Researcher: The target is a guanylate cyclase from Nostoc, possibly just one domain of it: MLSPELLAKAFPFHFAFSRNREIVQTGEVLERISPEPLVGKLIEQHFQINRPKILIDFDAISKQPRALFILEFLHNGMQLKGQMMYQPEEEVIFFLGSPWITDTTSLAPLGIKLK

The starting binder is a nanobody: EVQLVESGGGLVQAGGSLRLSCAASGFTFSNFSFTWYRQAPGKEREWVAAINSSGNAIYADSVKGRFTISRDNSKNTVYLQMNSLKPEDTAVYYCNVLYVQSEDEIDDYWGQGTQVTVSS

Here is the predicted structure of the unmutated complex.
């Protein structure tokens, strides 16, 4: 099992949350890009689940171990894709996410060159 | 090319209001989240508010209840309605959009800024 230090480096955009939706851990880059500390805050105050269409609820999310989740970091609009991994011994769920690439067709309307 | 142009800044007395605009071009506006930042002289740039493509908005604690971010997709414009202005709101206000080229390359685009000055 990866140590917390190795996990923070291997998944720099990860976070973990408790049954009451409180963020208990974040990766190094997610912490750095956030304008405020995330640990101790509720996930729905900072993230939106774009896929799948489910409520932000510990039990509902824990039943989706194989689903690909698309989350959005509300502070800057960055989308993150990853899996939700329930850890029963700690009673937390880890979101092991990474940035989802912006569709370049959204940046190249008629008459605009990609460079 | 991606362009963000802020406007609507000015001098206003404390307690007054201003509405900032951010006109965007060079991309499919409706698909993006937009963020307002501000920077006072001698201070680091401060996050103010963000609005996503669905219209979900969040605010810094220092502006909650006084500022409202909104968007008009038909005009490719994001607004920041600033009410009950205080001298500490004095700053250059910047519009920003984030864009991910790869998992390791995250960029953003900034406007030139618009000055807001709140006098006592």
């Amino acid at each position: 099992m990866l140590s917390p230090e190795l996990l923070a480096k291997a998944f720099p955009f990860h976070f973990a949350f408790s049954r009451n939706r409180e963020i208990v851990q974040t990766g190094e880059v997610l912490e750095r890009i956030s304008p405020e500390p995330l640990v101790g805050k509720l996930i729905e105050q900072h993230f939106q689940i774009n896929r799948p269409k489910i409520l932000i609820d510990f039990d509902a999310i824990s039943k989706q171990p194989r689903a690909l989740f698309i989350l959005e970091f509300l502070h800057n609009g960055m989308q993150l894709k990853g899996q939700m991994m329930y850890q029963p011994e700690e009673e937390v769920i880890f979101f092991l996410g990474s940035p989802w690439i912006t569709d370049t067709t959204s940046l190249a309307p008629l008459g605009i060159k990609l460079k | 090319e991606v362009q963000l142009v802020e406007s609507g800044g000015g001098l206003v007395q404390a307690g007054g209001s201003l509405r900032l605009s951010c006109a965007a071009s060079g991309f499919t506006f409706s698909n993006f989240s937009f963020t307002w930042y501000r920077q006072a002289p001698g201070k680091e740039r401060e996050w103010v508010a963000a609005i996503n493509s669905s219209g979900n908005a969040i605010y810094a604690d220092s502006v909650k209840g006084r500022f409202t971010i909104s968007r008009d997709n038909s005009k490719n414009t994001v607004y920041l309605q600033m009410n009950s202005l205080k001298p500490e709101d004095t700053a250059v206000y910047y519009c920003n959009v984030l864009y991910v080229q790869s998992e390791d390359e995250i960029d953003d685009y900034w406007g030139q800024g618009t000055q807001v000055t709140v006098s006592s």

Numbering runs sequentially along each chain. How does the binder sit?

Modeller: Every structure and outcome here is a computer prediction, with nothing measured. The binder's CDR1 lies against target S106 and L107 and hydrogen-bonds to target E72. Its framework residues T35 and W47, with A50 and I58 of CDR2, gather around target H75. CDR3 runs across target F13, M78 and the stretch from S98 to T102.

Researcher: Taking that as the baseline, does S102Y+E103Y help or hurt?

Modeller: It hurts predicted binding badly. In the baseline's CDR3, S102 grazes target I101 and E103 hydrogen-bonds to target S98. The mutant has no reliable pose. Two adjacent aromatic rings may be hard to accommodate, but I can't single out either.

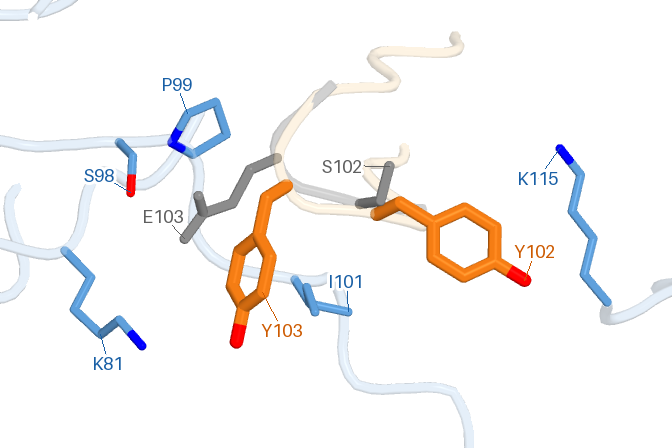
Binder substitutions S102Y+E103Y near target S98, P99 and I101, with old side chains gray, new ones orange and target residues blue. Each close-up shows one of several predicted models, with close polar atoms joined by dashes; only those that persist from model to model count as bonds in the text.

Researcher: How is binding affected by Y99I?

Modeller: Positively, in the prediction, so this becomes the baseline. The CDR3 tyrosine rests against target T102 and L107, whereas isoleucine only brushes L107. The binder shifts, and its F32 and N52 lose packing with target T102 and E72 respectively. These losses don't explain the gain, though a smaller side chain may let the loop settle differently.

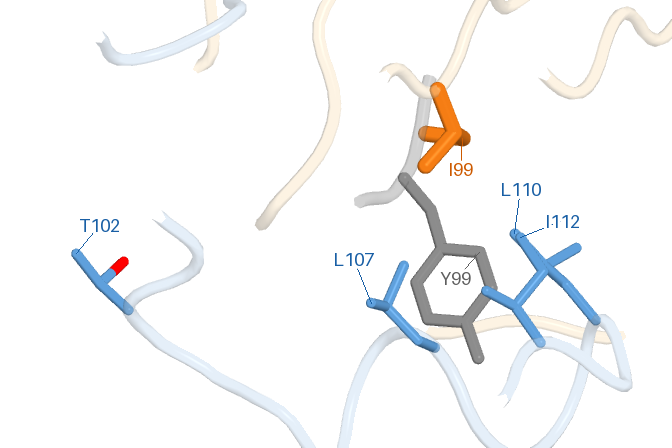
Binder Y99I with target T102, L107, L110 and I112.

Researcher: What's the verdict on F32K+V100M?

Modeller: Very unfavourable, with much weaker predicted binding. Baseline F32, in CDR1, packs against target L107, and V100, in CDR3, lightly touches target M78, P99 and I101. The mutant finds no dependable pose. Both substitutions put long, flexible chains beside nonpolar surface, and either could be responsible.

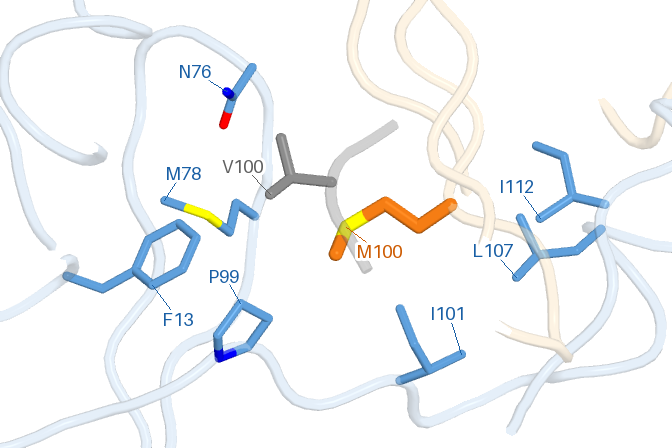
Binder V100M overlaid on the earlier pose, near target F13, M78, P99 and I101.

Researcher: If S33T were the only difference from the baseline, would binding stay the same?

Modeller: Yes, the prediction is about level. This CDR1 serine only skims target E72, N76 and G77. Threonine hydrogen-bonds to E72 and packs against the other two, but the pose moves and binder N56 loses its hydrogen bond to target Q48. The gains and loss may cancel, and the baseline keeps serine.

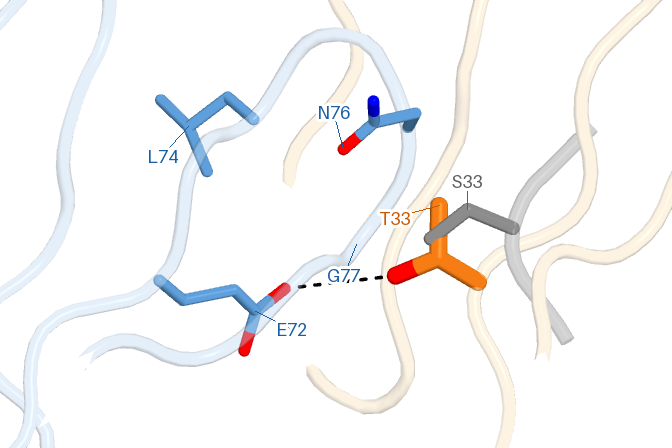
Binder S33T among target E72, L74, N76 and G77.

Researcher: How does F32W+A50R fare against the baseline?

Modeller: Far worse in the model. Binder F32 starts against target L107, and A50 against target H75, while the mutant has no convincing placement. Arginine could crowd the histidine where only a methyl group sat, though the larger tryptophan ring might also be at fault.

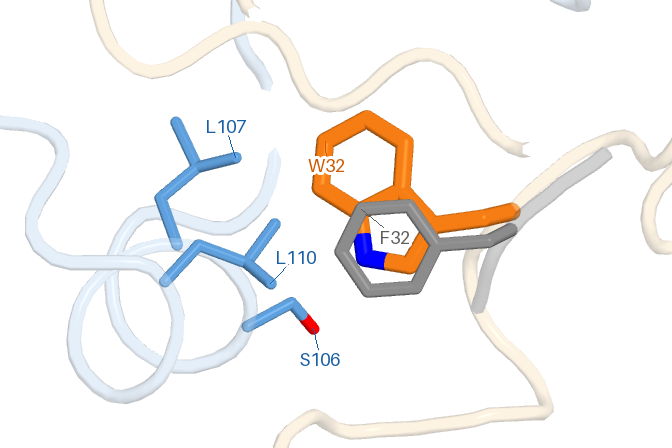
Binder F32W overlaid on the earlier pose, beside target S106, L107 and L110.

Researcher: Would F27V+S102L strengthen the grip?

Modeller: No, it is predicted to weaken it greatly. In the baseline, F27 of CDR1 lies against target L110, a contact valine fails to keep. Binder position 102 has no lasting contact as serine or leucine. The pose moves, and binder F32 comes off target L107. Lost aromatic packing is a plausible cause, but an effect of leucine on CDR3 can't be excluded.

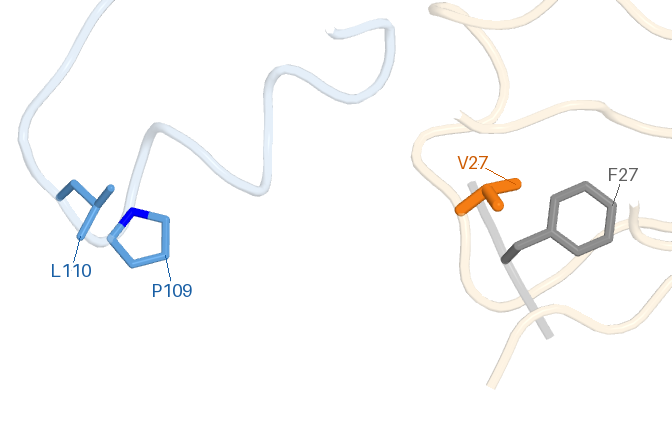
Binder F27V beside target P109 and L110.

Researcher: Does S33Q help or hurt?

Modeller: It hurts, with a steep fall in predicted binding. Serine lightly touches target E72, N76 and G77, but with glutamine no pose is trustworthy. Since threonine is tolerated, I infer that this spot has little room for a longer side chain, even one that can hydrogen-bond.

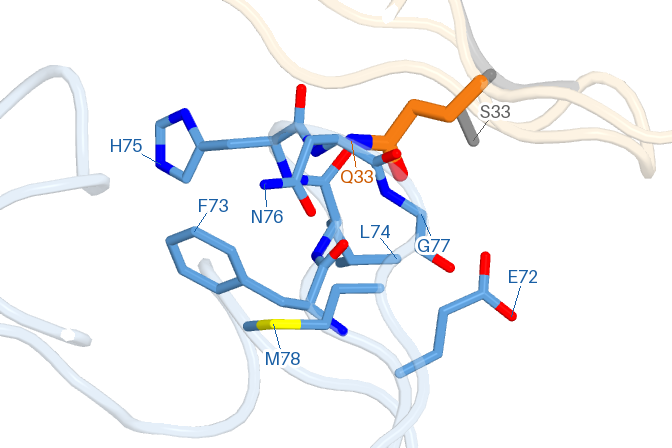
Binder S33Q overlaid on the earlier pose, by the target stretch from E72 to M78.

Researcher: What does L98Q+Q101L do to binding?

Modeller: It improves the prediction, and both CDR3 substitutions join the baseline. Binder position 98 goes from packing against target N76 to hydrogen-bonding with it. Position 101 goes from grazing target I101 and L114 to packing against both, plus I112. Elsewhere, binder S33 gains a hydrogen bond to the target G77 backbone, binder I99 meets target L110, and binder E103 meets target P12. Amide now faces amide and leucine faces a hydrophobic patch, so either or both could account for the gain.

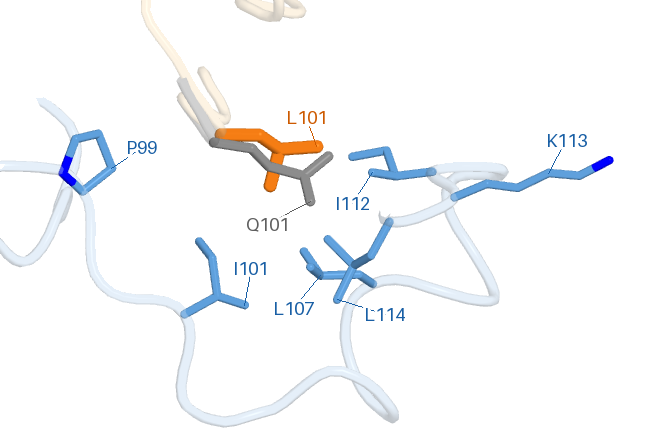
Binder Q101L with target I101, I112 and L114.

Researcher: And the verdict on E105D?

Modeller: Neutral, with predicted binding essentially unchanged. The CDR3 glutamate forms a salt bridge with target K115, which the shorter aspartate scarcely reaches. That suggests the bridge contributes little. The baseline stands.

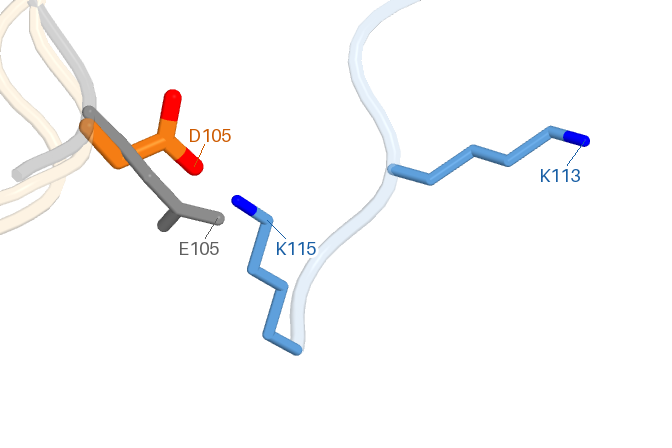
Binder E105D near target K113 and K115.

Researcher: With only F32Y+S33N changed, would binding hold steady?

Modeller: No, it is expected to decrease. Binder F32 packs against target S106, L107 and L110; tyrosine loses L107 but bonds to the S106 backbone. Asparagine at binder position 33 trades serine's bond to the target G77 backbone for bonds to E72 and the L74 backbone. Meanwhile binder N31 loses its bonds to target D103 and S106, and binder Y109 stops packing against target L110. The new bonds may come at the expense of the surrounding fit.

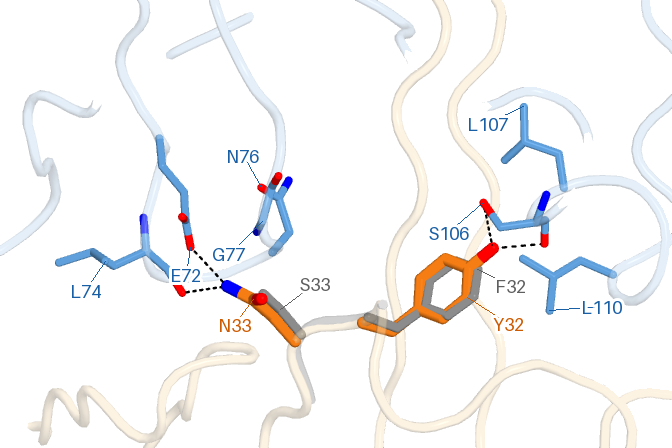
Binder F32Y+S33N with target E72, L74, N76, G77, S106, L107 and L110.

Researcher: How does E103A+D107Y compare with the baseline?

Modeller: It fares better in the model, and both are carried forward. In CDR3, E103 lies against target P12, F13 and V29. Alanine gives that up but retains the backbone hydrogen bond to target R32. Binder D107 hardly touches target I112, whereas tyrosine packs against it. Removing charge near nonpolar surface and adding ring packing are both plausible benefits, and I can't separate them.

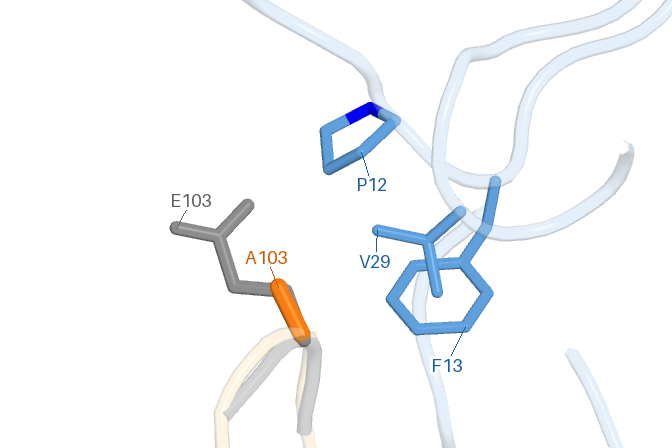
Binder E103A beside target P12, F13 and V29.

Researcher: Would S33L+V100F tighten the hold?

Modeller: No, the modelled hold weakens. Leucine at binder position 33 packs against target L74, N76 and G77 but lacks serine's bond to the G77 backbone. Binder V100 sits against target F13 and M78; phenylalanine keeps M78 but swaps F13 for N76. Binder W47, N52 and N56 gain contacts, yet binder T35 loses its bond to the target H75 backbone, and binder A103 its bond to target R32. The added bulk may unseat these neighbours.

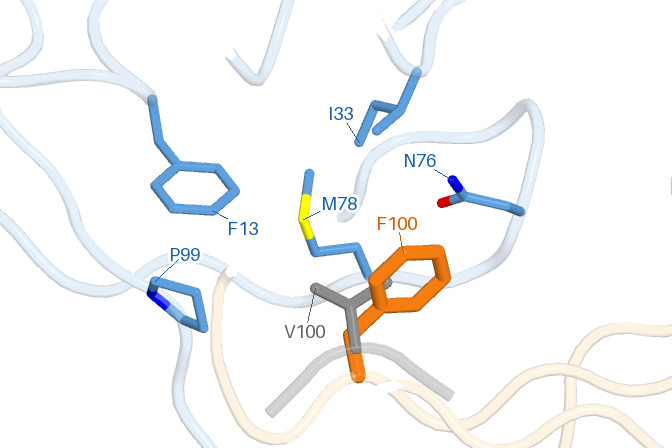
Binder V100F among target F13, I33, N76, M78 and P99.

Researcher: Does F32R help or hurt?

Modeller: Neither, by prediction, so phenylalanine stays. Its ring packs against target S106 and L110, whereas arginine just brushes S106 and L107, and binder N31 loses its bond to S106. The ring seems dispensable in this baseline, which cautions against blaming lysine alone for the F32K+V100M result.

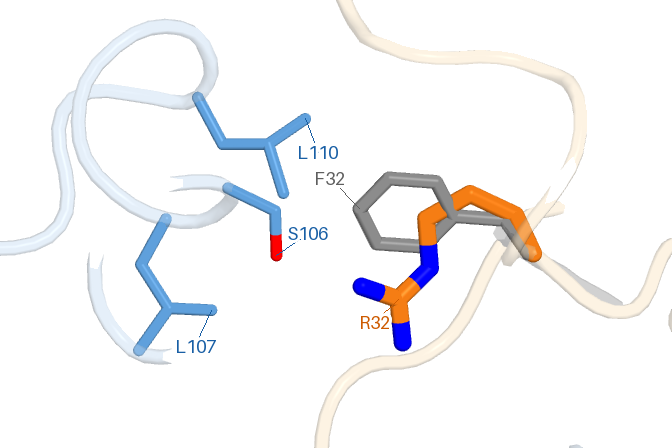
Binder F32R near target S106, L107 and L110.

Researcher: How does binding respond to T28I+S33A?

Modeller: Hardly at all in the model, and the baseline stands. In CDR1, isoleucine packs against target S106, which threonine only grazes, and binder N31 gains packing there too. Alanine still rests against target N76 but drops serine's bond to the G77 backbone. Unless the substitutions offset each other, being small seems to matter more at binder position 33 than having a hydroxyl.

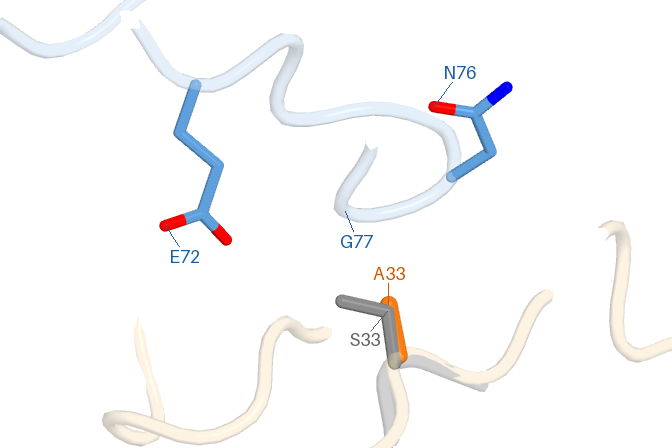
Binder S33A beside target E72, N76 and G77.

Researcher: What's the verdict on N31G?

Modeller: Neutral: computed binding is about the same, and the baseline is kept. This CDR1 asparagine hydrogen-bonds to target D103 and S106, while glycine makes no consistent contact. Those bonds apparently add little, perhaps because water can satisfy the same groups.

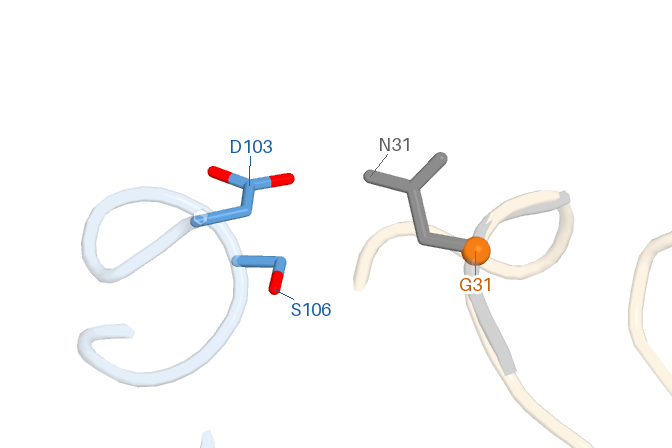
Binder N31G near target D103 and S106.

Researcher: If T28H+Y109W were the only difference, would binding remain the same?

Modeller: Yes, roughly, in the prediction, so neither is adopted. Histidine packs against target S106 and P109, where threonine only skims S106. In CDR3, Y109 rests against target L110 and bonds to its backbone; tryptophan gives up that bond and extends its packing to target I112. It looks like an even trade.

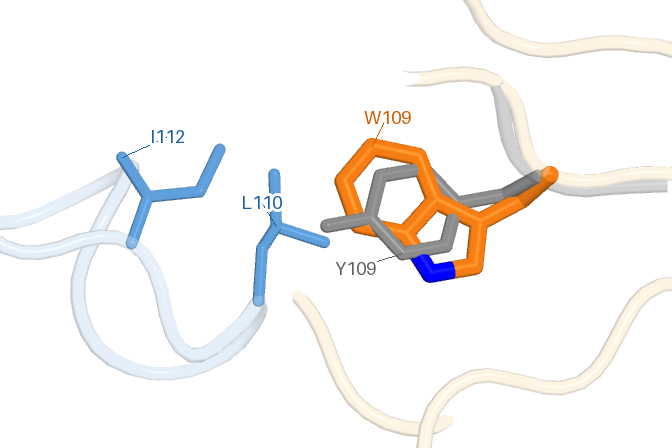
Binder Y109W with target L110 and I112.

Researcher: How does S102N+E105A fare?

Modeller: About equally in the model, leaving the baseline in place. At binder position 102, serine and asparagine both just graze target F13 and P99. Binder E105 only brushes target K115 in this baseline, and alanine loses that touch. As with E105D, the charge pairing seems unimportant.

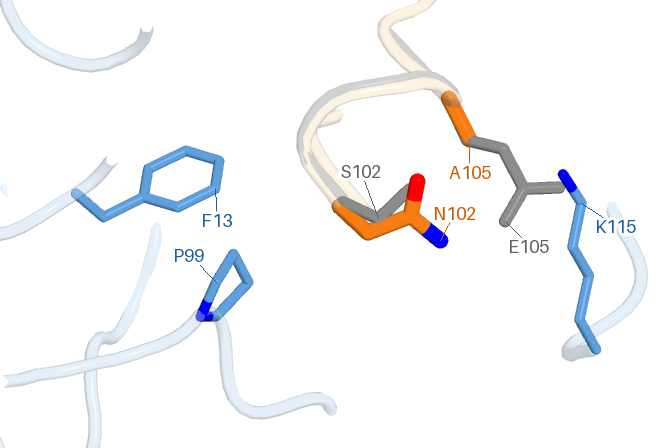
Binder S102N+E105A near target F13, P99 and K115.

Researcher: Which design comes out best overall?

Modeller: The one carrying L98Q+Y99I+Q101L+E103A+D107Y, all in CDR3. It has a confidently modelled interface and far better predicted binding than the start.

Its sequence is: EVQLVESGGGLVQAGGSLRLSCAASGFTFSNFSFTWYRQAPGKEREWVAAINSSGNAIYADSVKGRFTISRDNSKNTVYLQMNSLKPEDTAVYYCNVQIVLSADEIYDYWGQGTQVTVSS

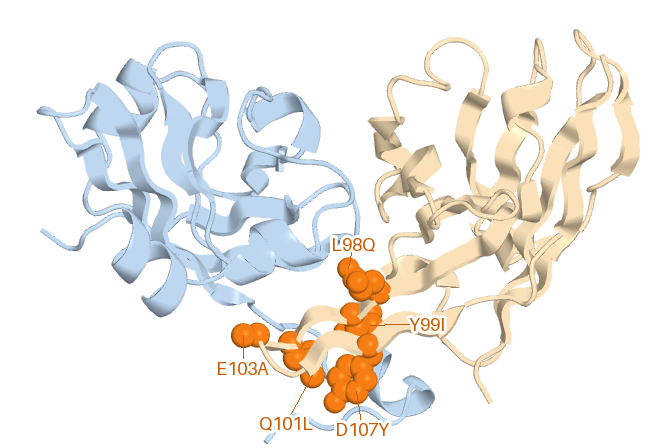
The final complex, with the target pale blue, the binder pale orange and side chains that differ from the start as orange spheres.

Researcher: So what does this target want from a binder?

Modeller: The predictions favour nonpolar cover for target I101, L110, I112 and L114, supplied by binder I99, L101, Y107 and Y109, with F27 also against L110. They favour a compact hydrophobic residue such as binder V100 against target F13 and M78. Target H75 is held by binder T35, Y37, W47, A50 and I58, and target N76 has a hydrogen-bond partner in binder Q98. Small side chains suit binder position 33, and alanine suffices at 103, where the backbone bonds to target R32.

The clearest thing to avoid is a long side chain at binder position 33. Extra bulk at 50, 100, 102 or 103 and shrinking F27 are also suspect, though that evidence comes only from paired substitutions. Binder positions 28, 31 and 105 appear permissive, and more contacts alone are no guarantee of better predicted binding.